Substitutions in a nanobody against a Bacteroidota restriction enzyme domain protein

The target is a Type I restriction enzyme R protein N-terminal domain-containing protein from Bacteroidota.

Target sequence: MFSPTPLNLPPFKARISKKNNAIYIFDELRKKELVLTPEEWVRQHWINYLSMIKNYPKALMNIEGGLRLNSLQRRSDLLIYNSKGHKIVLAEFKAPHVKITQKVFEQIANYNSVHRIPYLLVSNGINHYYCKVDFDRESYEFIEEIPAYEEIG

Starting nanobody binder, numbered sequentially along the chain: QVQLVESGGGSVQAGGSLRLSCAASGSISSIKLYGWFRQAPGKEREGVAALSSSGRLTYYANSVKGRFTVSLDNAKNTVYLQMNSLKPEDTALYYCAADEDGLIGGRFSDEYTYWGQGTQVTVSA

Folding the sequences together gives this model.
Amino acid sequence: MFSPTPLNLPPFKARISKKNNAIYIFDELRKKELVLTPEEWVRQHWINYLSMIKNYPKALMNIEGGLRLNSLQRRSDLLIYNSKGHKIVLAEFKAPHVKITQKVFEQIANYNSVHRIPYLLVSNGINHYYCKVDFDRESYEFIEEIPAYEEIG
Amino acid sequence: QVQLVESGGGSVQAGGSLRLSCAASGSISSIKLYGWFRQAPGKEREGVAALSSSGRLTYYANSVKGRFTVSLDNAKNTVYLQMNSLKPEDTALYYCAADEDGLIGGRFSDEYTYWGQGTQVTVSA
Repeated sequence: MFSPTPLNLPPFKARISKKNNAIYIFDELRKKELVLTPEEWVRQHWINYLSMIKNYPKALMNIEGGLRLNSLQRRSDLLIYNSKGHKIVLAEFKAPHVKITQKVFEQIANYNSVHRIPYLLVSNGINHYYCKVDFDRESYEFIEEIPAYEEIG
Repeated sequence: QVQLVESGGGSVQAGGSLRLSCAASGSISSIKLYGWFRQAPGKEREGVAALSSSGRLTYYANSVKGRFTVSLDNAKNTVYLQMNSLKPEDTALYYCAADEDGLIGGRFSDEYTYWGQGTQVTVSA
């Protein structure tokens, strides 16, 4: 049974249901109910925040997206496009109890070295890390907030 | 155990420049993250800039971006904060900080284990 952990994200009206001793959350992107896990709680908060507060169109968001890892790695959690088909944000979400370390961030950044997506987001719902990639210097600038879609879309 | 000693603070008029230094000593080979923080009277301490020991990861607060530059001289084990185009709102006690784990970001004070005692920067209108 999932006990809600207070997150450092704006609350939203999630569509929650109970079935056979399990709690489910409706995923607007995939149009289906998912078992509510701590990580899924974080991901759904971010989808809402990005769409409702930062104006990223849900139609341009892709969970388990078009960035395939090799057969030994998971797909990225969330990939966001602009209306011209460019990939602009690559995001990875963790459950709230998982510490975000440089190692976790370096894994997503190394994966991104091939895909060259300009903005990275890593969050466990409590701590959020945003990064603007400088491909010329092969370096990463941490920034205080993910830009709104209007700024980078 | 790591010791951090800040220097280079002082008084300057708005538009001026200062360079802060933070000399690190002790068990410094394990340090992966350096940061600069500041605290103005009556305000909470805030992150200003950070740099990983590799130089690949940086952070700058929005209020200082484009004006401040953090750098590391590994030969001297010294971290610098070059502060240009200074404003009265930059007036604060500036702290150097360091950490062995290099958690991430460098923005938040709880990411850092070691702290200096601070150096005062005063910017007059």

Every structure and every effect on binding described here is a computed prediction, and none is a measurement.

1. How would you rate p.Lys32Glu, p.Leu33Phe and p.Gly105Glu as changes to the starting binder? Most likely harmful: predicted binding is worse, and they are dropped. In CDR1, Glu32 only grazes target Gln102, as lysine did, while Phe33 newly rests against it. In CDR3, Glu105 packs against target Tyr129 and Phe142, which glycine hardly reached. However, binder Leu57 leaves target Tyr140, and binder Asn62 loses its hydrogen bonds to target Glu144. These losses may outweigh the gains.

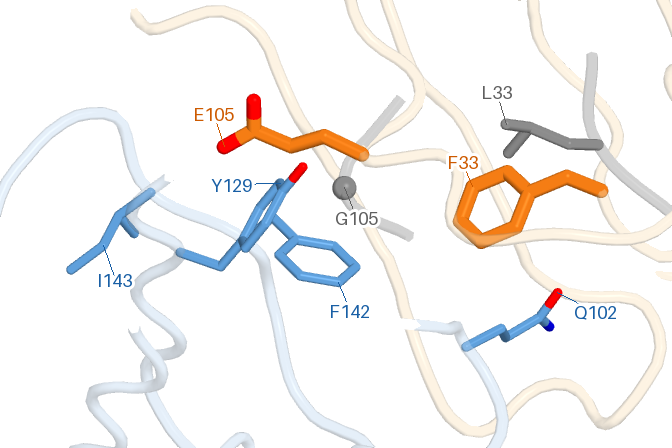
Binder p.Gly105Glu and p.Leu33Phe are shown with target Gln102, Tyr129 and Phe142, with old side chains gray, new ones orange and target residues blue. Only one of the repeated predictions is pictured each time, with dashes for its possible hydrogen bonds; a bond that most other predictions lack is treated as absent in the text.

2. What would you expect p.Leu33Ala, p.Thr58Ile and p.Tyr112Asn to do to binding strength, if anything? Probably weaken it greatly; the model finds no reliable pose, and the starting design stays. Binder Leu33 and Tyr112 had no lasting target contact. Thr58, in CDR2, paired its backbone with target strand residues Tyr140 and Phe142, which isoleucine could also do in principle. The contacts leave this result unexplained.

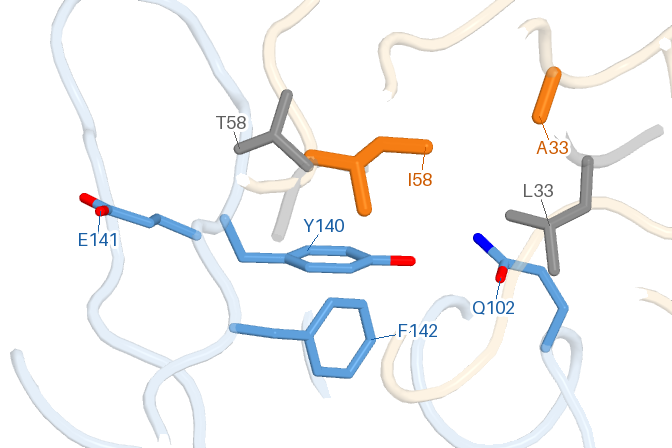
Binder p.Thr58Ile and p.Leu33Ala are shown with target Gln102, Tyr140, Glu141 and Phe142.

3. Would the binder bind better or worse after p.Leu57Phe, p.Thr58Lys and p.Leu103Thr? Better, by prediction, and this becomes the best design so far. In CDR2, Leu57 lay against target Gln102, Phe105, Tyr140 and Phe142. Phe57 keeps these and adds Glu106, Ala109 and Cys131, so its larger ring plausibly fills the space between helix and strands more fully. Lys58 preserves the backbone pairing, and Thr103 in CDR3 trades a backbone hydrogen bond with target Gln102 for packing against Thr101 and Tyr129. Binder Ser52, Ser54 and Arg56 also gain hydrogen bonds to target Glu106, although contact with Glu144 thins. No single substitution can take the credit.

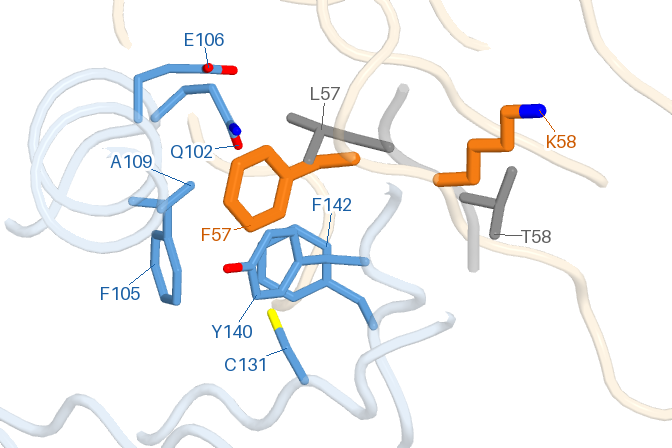
Binder p.Leu57Phe and p.Thr58Lys are shown with target Phe105, Glu106, Ala109, Cys131, Tyr140 and Phe142.

4. What do p.Ser54Thr, p.Arg56Pro and p.Glu111Tyr do to binding? They are predicted to impair it severely, leaving no dependable pose, and are discarded. Binder Ser54 hydrogen-bonded to target Glu106, while Glu111 merely brushed target Tyr129. Binder Arg56 formed a salt bridge with target Glu106 and hydrogen bonds to Asn110 and the backbones of Glu106 and Tyr140. Proline has neither arginine's charge nor a backbone NH, making it a likely contributor.

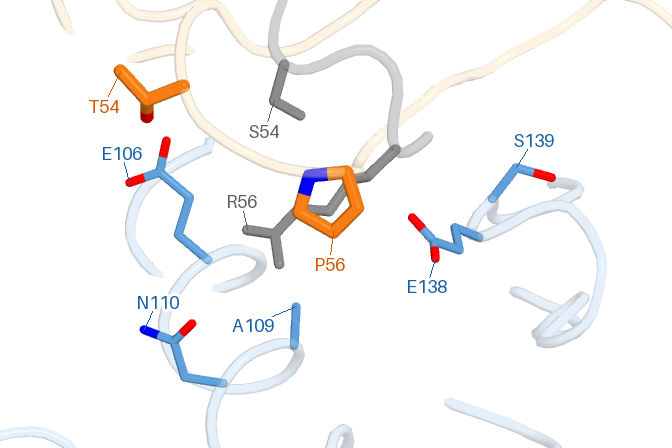
Binder p.Arg56Pro and p.Ser54Thr are shown with target Glu106, Ala109 and Asn110.

5. What would you expect if p.Arg56His, p.Gly102Arg and p.Gly106Thr were applied? Expect much weaker binding, so the trial 3 design stays. Binder His56 keeps the backbone bond to target Tyr140 and settles against that residue and Glu138, but gives up Glu106 and Asn110, probably being too short and too weakly charged to replace arginine. In CDR3, Arg102 retains glycine's backbone bond to target Gln102, and Thr106 loses a faint contact with target Tyr129. Binder Lys58 also loses its backbone pairing with target Phe142.

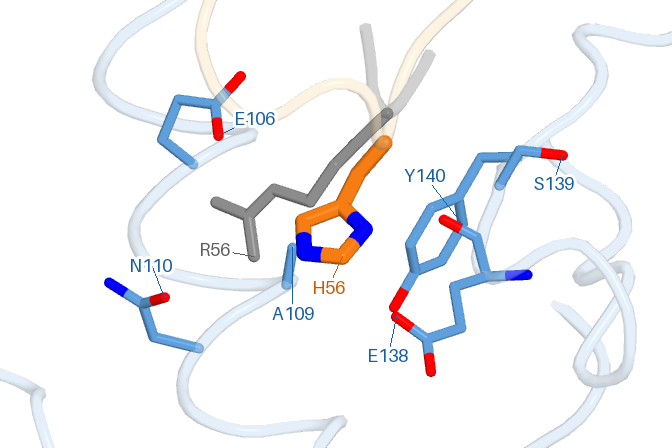
Binder p.Arg56His is shown with target Glu106, Asn110, Glu138 and Tyr140.

6. How would you rate p.Phe57Ile, p.Tyr59Trp and p.Gly102Ser? Very harmful, most likely: no convincing complex is predicted, and none is kept. Binder Phe57 spanned the target's helix and strands, Tyr59 lay against target Phe142, and Gly102 bonded to the backbone of target Gln102. Isoleucine, smaller and branched near the backbone, may fit the ring's space poorly, though the other substitutions could contribute.

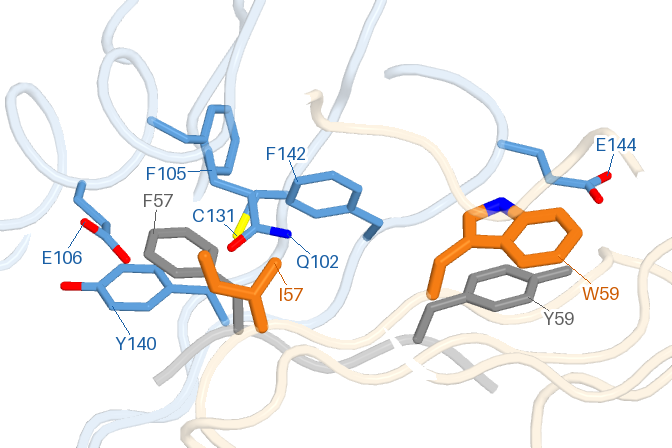
Binder p.Phe57Ile and p.Tyr59Trp are shown with target Phe105, Cys131, Tyr140 and Phe142.

7. What, if anything, would p.Lys32Gln, p.Lys58Val and p.Gly105Leu do to binding strength? Probably nothing; predicted binding is about the same, and the trial 3 design remains. Binder Gln32 loses a marginal contact with target Gln102. Val58 keeps the strand pairing and adds packing against target Glu141, suggesting that lysine is not essential here. Leu105 rests on target Phe142 and bonds through its backbone to Gln102, but binder Thr103 leaves target Thr101 and Tyr129, so gains and losses may cancel.

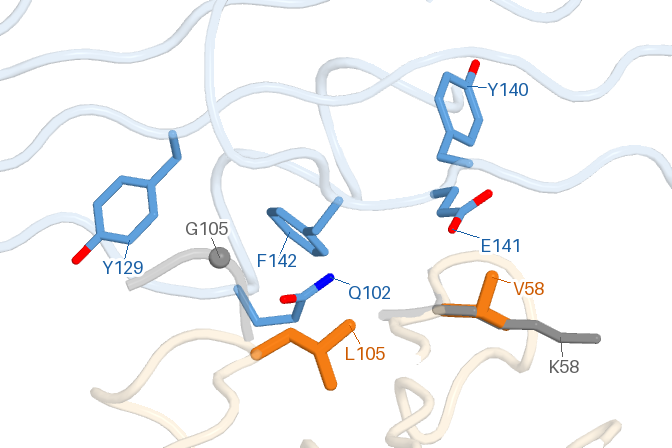
Binder p.Lys58Val and p.Gly105Leu are shown with target Gln102, Tyr140, Glu141 and Phe142.

8. Would binding be better or worse after p.Arg56Thr, p.Gly102Ile and p.Gly105Val? Far worse, according to the model, and they are rejected. Binder Thr56 holds on to target Tyr140 but, short and uncharged, no longer engages Glu106 or Asn110. Binder Ser52 also loses target Glu106, and Ile102 lacks glycine's backbone bond to target Gln102. Val105 gains packing against target Tyr129, apparently too little to offset the lost polar contacts.

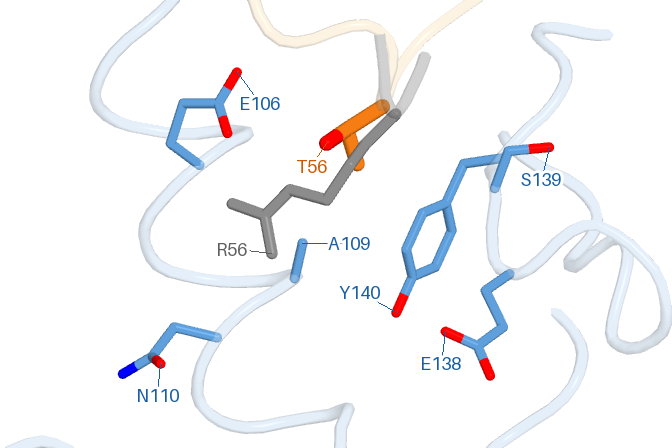
Binder p.Arg56Thr is shown with target Glu106, Asn110 and Tyr140.

9. What do p.Phe57Val, p.Asp101Trp and p.Gly106Tyr do to binding? They sharply impair predicted binding, with no trustworthy pose, and are set aside. Valine is probably too small to cover the target surface that binder Phe57 occupied. The other substitutions put bulky rings into CDR3, where Asp101 only skimmed target Lys99, Thr101 and Gln102, and Gly106 skimmed target Tyr129. Crowding there is also possible.

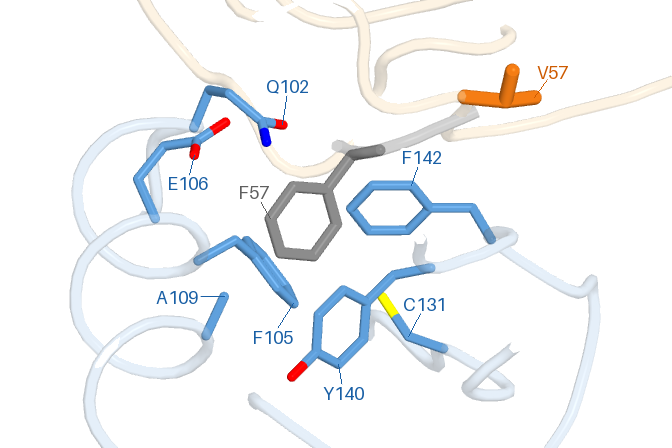
Binder p.Phe57Val is laid onto the earlier design's pose, with target Phe105, Ala109, Cys131, Tyr140 and Phe142.

10. What would you expect from p.Asp101Asn, p.Ile104Val and p.Gly105Glu? Expect stronger binding, probably; this is now the best design so far. Binder Ile104 had been packing only against target Phe142, whereas Val104 also nestles against Ile100, Thr101, Phe105 and Tyr129, a largely nonpolar patch. Glu105 lies along target Tyr129 and Phe142, presumably using its hydrocarbon stem. Binder Asn101 has no stable contact, and Thr103 loses its packing. CDR3 seems better seated overall, but p.Gly105Glu also appeared in trial 1, so it is no guarantee of improvement.

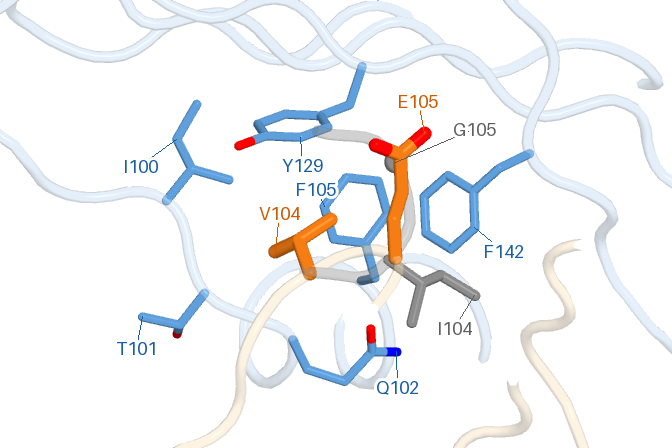
Binder p.Ile104Val and p.Gly105Glu are shown with target Ile100, Thr101, Phe105, Tyr129 and Phe142.

11. How would you rate p.Phe57Leu, p.Thr103Leu and p.Val104Ile, which restore starting residues? Most likely very harmful to binding, and the trial 10 design stays. Binder Ile104 touches the same target residues as valine, and Leu103 gains a backbone hydrogen bond to target Gln102. Leu57, however, loses target Glu106, Ala109, Cys131 and Phe142, and binder Gly102 loses its backbone bond. The missing ring is the likeliest cause, though it is not tested alone.

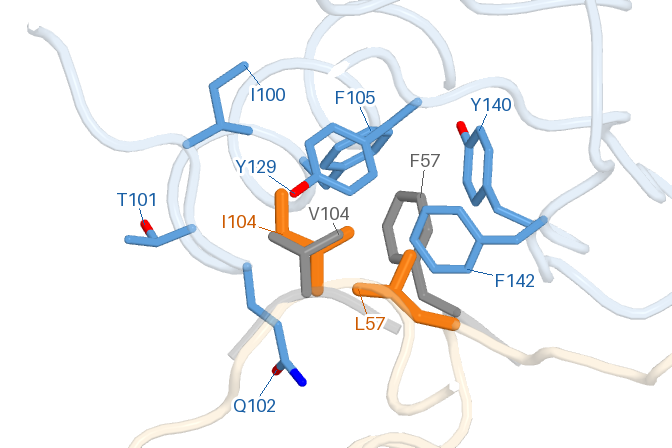
Binder p.Phe57Leu and p.Val104Ile are shown with target Ile100, Phe105, Tyr129, Tyr140 and Phe142.

12. What would you expect p.Ile28Thr, p.Leu33Gln and p.Asp110Ser to do to binding strength? Probably nothing, as the prediction is about level, and they are not carried forward. Binder positions 28 and 110 have no lasting target contact before or after. Gln33 and the backbone of binder Lys32 gain hydrogen bonds to target Gln102, while binder Ser52 and Phe57 stop packing against it. That glutamine seems simply to exchange partners.

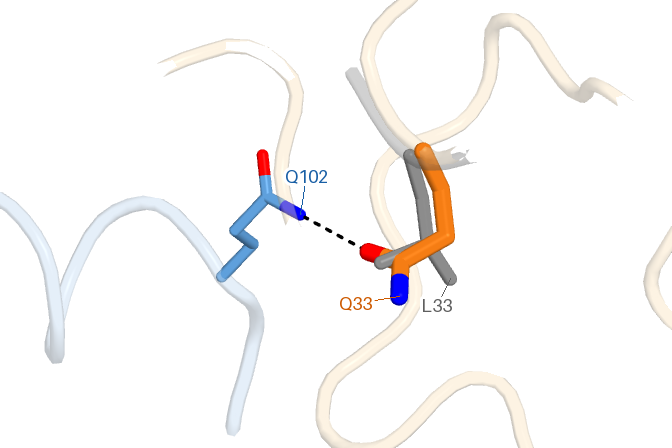
Binder p.Leu33Gln is shown with target Gln102.

13. Would the binder do better or worse after p.Ser52Gln, p.Gly55Leu and p.Glu105Thr? Worse, the model suggests, so the trial 10 design remains. Binder Gln52 still touches target Gln102 but loses serine's hydrogen bond to Glu106, perhaps because it is too long for the gap. Binder Phe57 slips off both residues. Leu55 barely reaches target Ser139, like glycine, and Thr105 keeps the packing against target Tyr129 and Phe142, so the contacts point more toward position 52.

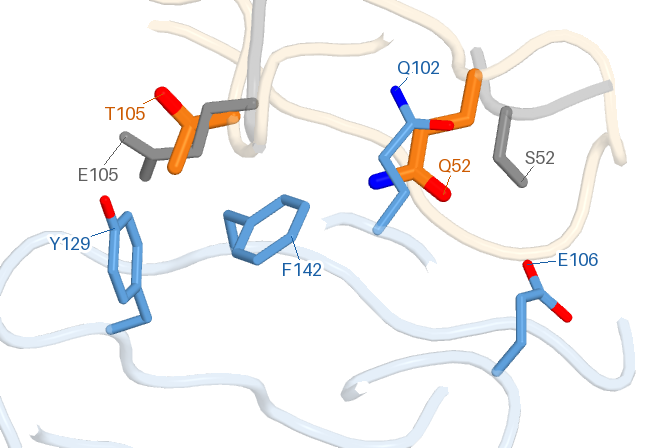
Binder p.Glu105Thr and p.Ser52Gln are shown with target Gln102, Glu106, Tyr129 and Phe142.

14. What do p.Ser54Met, p.Tyr59Leu and p.Gly102Arg do to binding? They are predicted to impair it greatly, with no credible pose, and are dropped. Methionine lacks the hydroxyl that binder Ser54 offered target Glu106, which may matter. Binder Tyr59 only grazed target Phe142. Arginine at binder position 102 kept glycine's backbone bond to target Gln102 in trial 5, so its role here is uncertain.

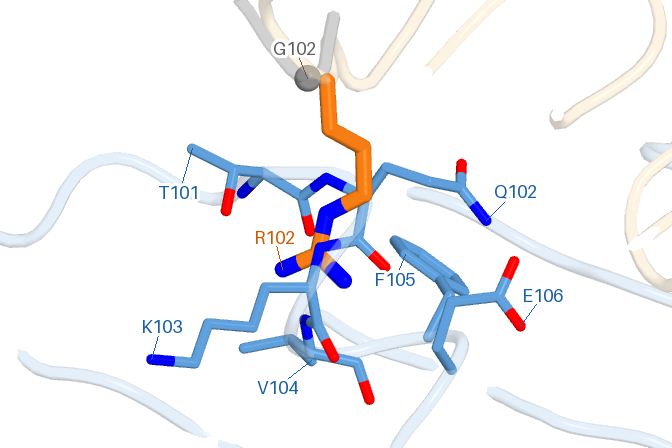
Binder p.Gly102Arg is laid onto the earlier design's pose, with target Thr101, Gln102 and Lys103.

15. What would you expect if p.Ser54Gly, p.Phe57Ile and p.Val104Leu were applied? Expect far weaker binding, with no reliable pose; the best design so far is unchanged. Binder Gly54 cannot supply serine's bond to target Glu106, Ile57 lacks the broad ring, and Leu104 reshapes the side chain lodged by target Phe105 and Tyr129. Any of these could be responsible.

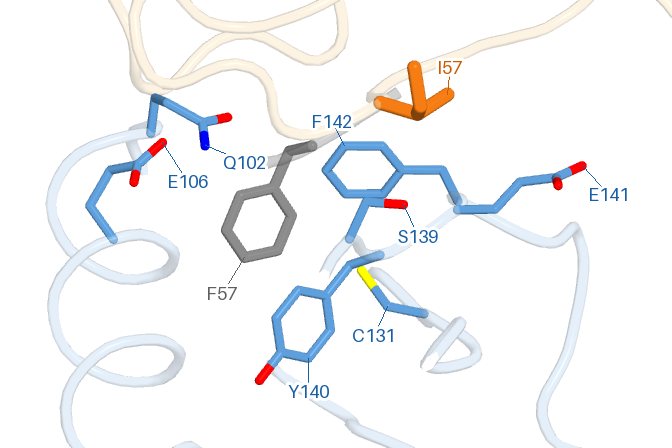
Binder p.Phe57Ile is laid onto the earlier design's pose, with target Glu106, Cys131, Tyr140 and Phe142.

16. How would you rate p.Ser52Thr, p.Phe57Tyr and p.Val104Ile? Very harmful, most likely: the model cannot place the binder with confidence, and they are discarded. Each adds little bulk, and Ile104 kept valine's contacts in trial 11. Tyr57 may push a hydroxyl into the nonpolar space by target Ala109 and Cys131, or Thr52 may disturb serine's bond to target Glu106.

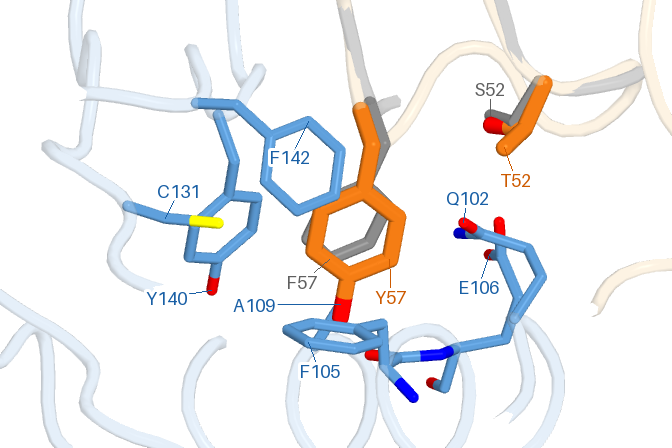
Binder p.Phe57Tyr and p.Ser52Thr are laid onto the earlier design's pose, with target Phe105, Glu106, Ala109 and Cys131.

17. What would p.Phe57Leu, p.Lys58Ile and p.Glu105Gly do to binding strength? Probably weaken it greatly; no dependable pose is predicted, and none is kept. Binder Leu57 covered less of the target in trial 11, and Gly105 has no side chain to lay against target Tyr129 and Phe142, so lost packing is a plausible cause. Ile58 replaces a strand-pairing residue and, as in trial 2, accompanies a lost pose, although the similar valine was tolerated.

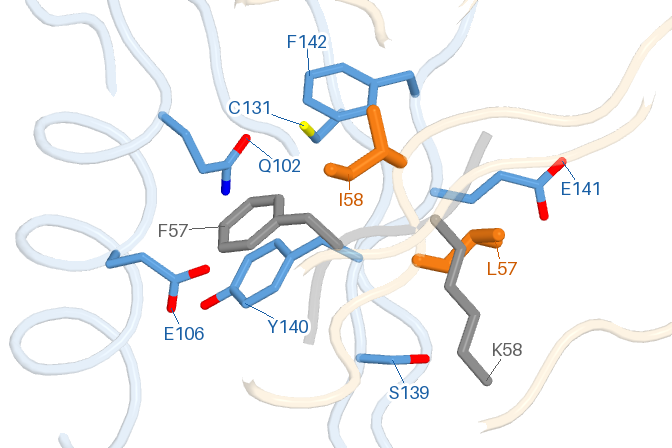
Binder p.Phe57Leu and p.Lys58Ile are laid onto the earlier design's pose, with target Cys131, Tyr140, Glu141 and Phe142.

The best design overall comes from trial 10 and carries p.Leu57Phe, p.Thr58Lys, p.Asp101Asn, p.Leu103Thr, p.Ile104Val and p.Gly105Glu. It is predicted to bind far better than the starting design, with a confidently modelled interface.

Final sequence: QVQLVESGGGSVQAGGSLRLSCAASGSISSIKLYGWFRQAPGKEREGVAALSSSGRFKYYANSVKGRFTVSLDNAKNTVYLQMNSLKPEDTALYYCAADENGTVEGRFSDEYTYWGQGTQVTVSA

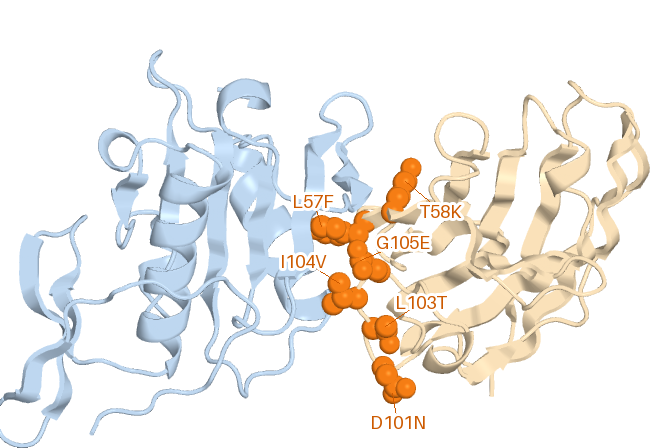
The whole final complex is shown with the target pale blue, the binder pale orange and side chains that differ from the start as orange spheres.

Against this target, the predictions favor a CDR2 that bridges helix and strands. They favor phenylalanine at binder position 57, packed among target Phe105, Ala109, Cys131, Tyr140 and Phe142. Beside it, they favor small hydroxyl side chains at 52 and 54 and a long, positive arginine at 56, all directed at target Glu106. Binder position 58 pairs its backbone with target Tyr140 and Phe142 and accepts lysine or valine. In the framework, binder Tyr60 and Asn62 add contacts with target Glu141 and Glu144.

In CDR3, the predictions favor glycine at 102, bonded to the backbone of target Gln102, a compact nonpolar valine at 104, and a side chain at 105, such as glutamate, that can lie against target Tyr129 and Phe142. Extra CDR1 contacts with target Gln102 bring no predicted gain. The changes to avoid are replacing binder Phe57, even with tyrosine, and replacing Ser52, Ser54, Arg56 or Gly102. Every such variant is predicted to bind worse than the design it came from, though each also carries other substitutions.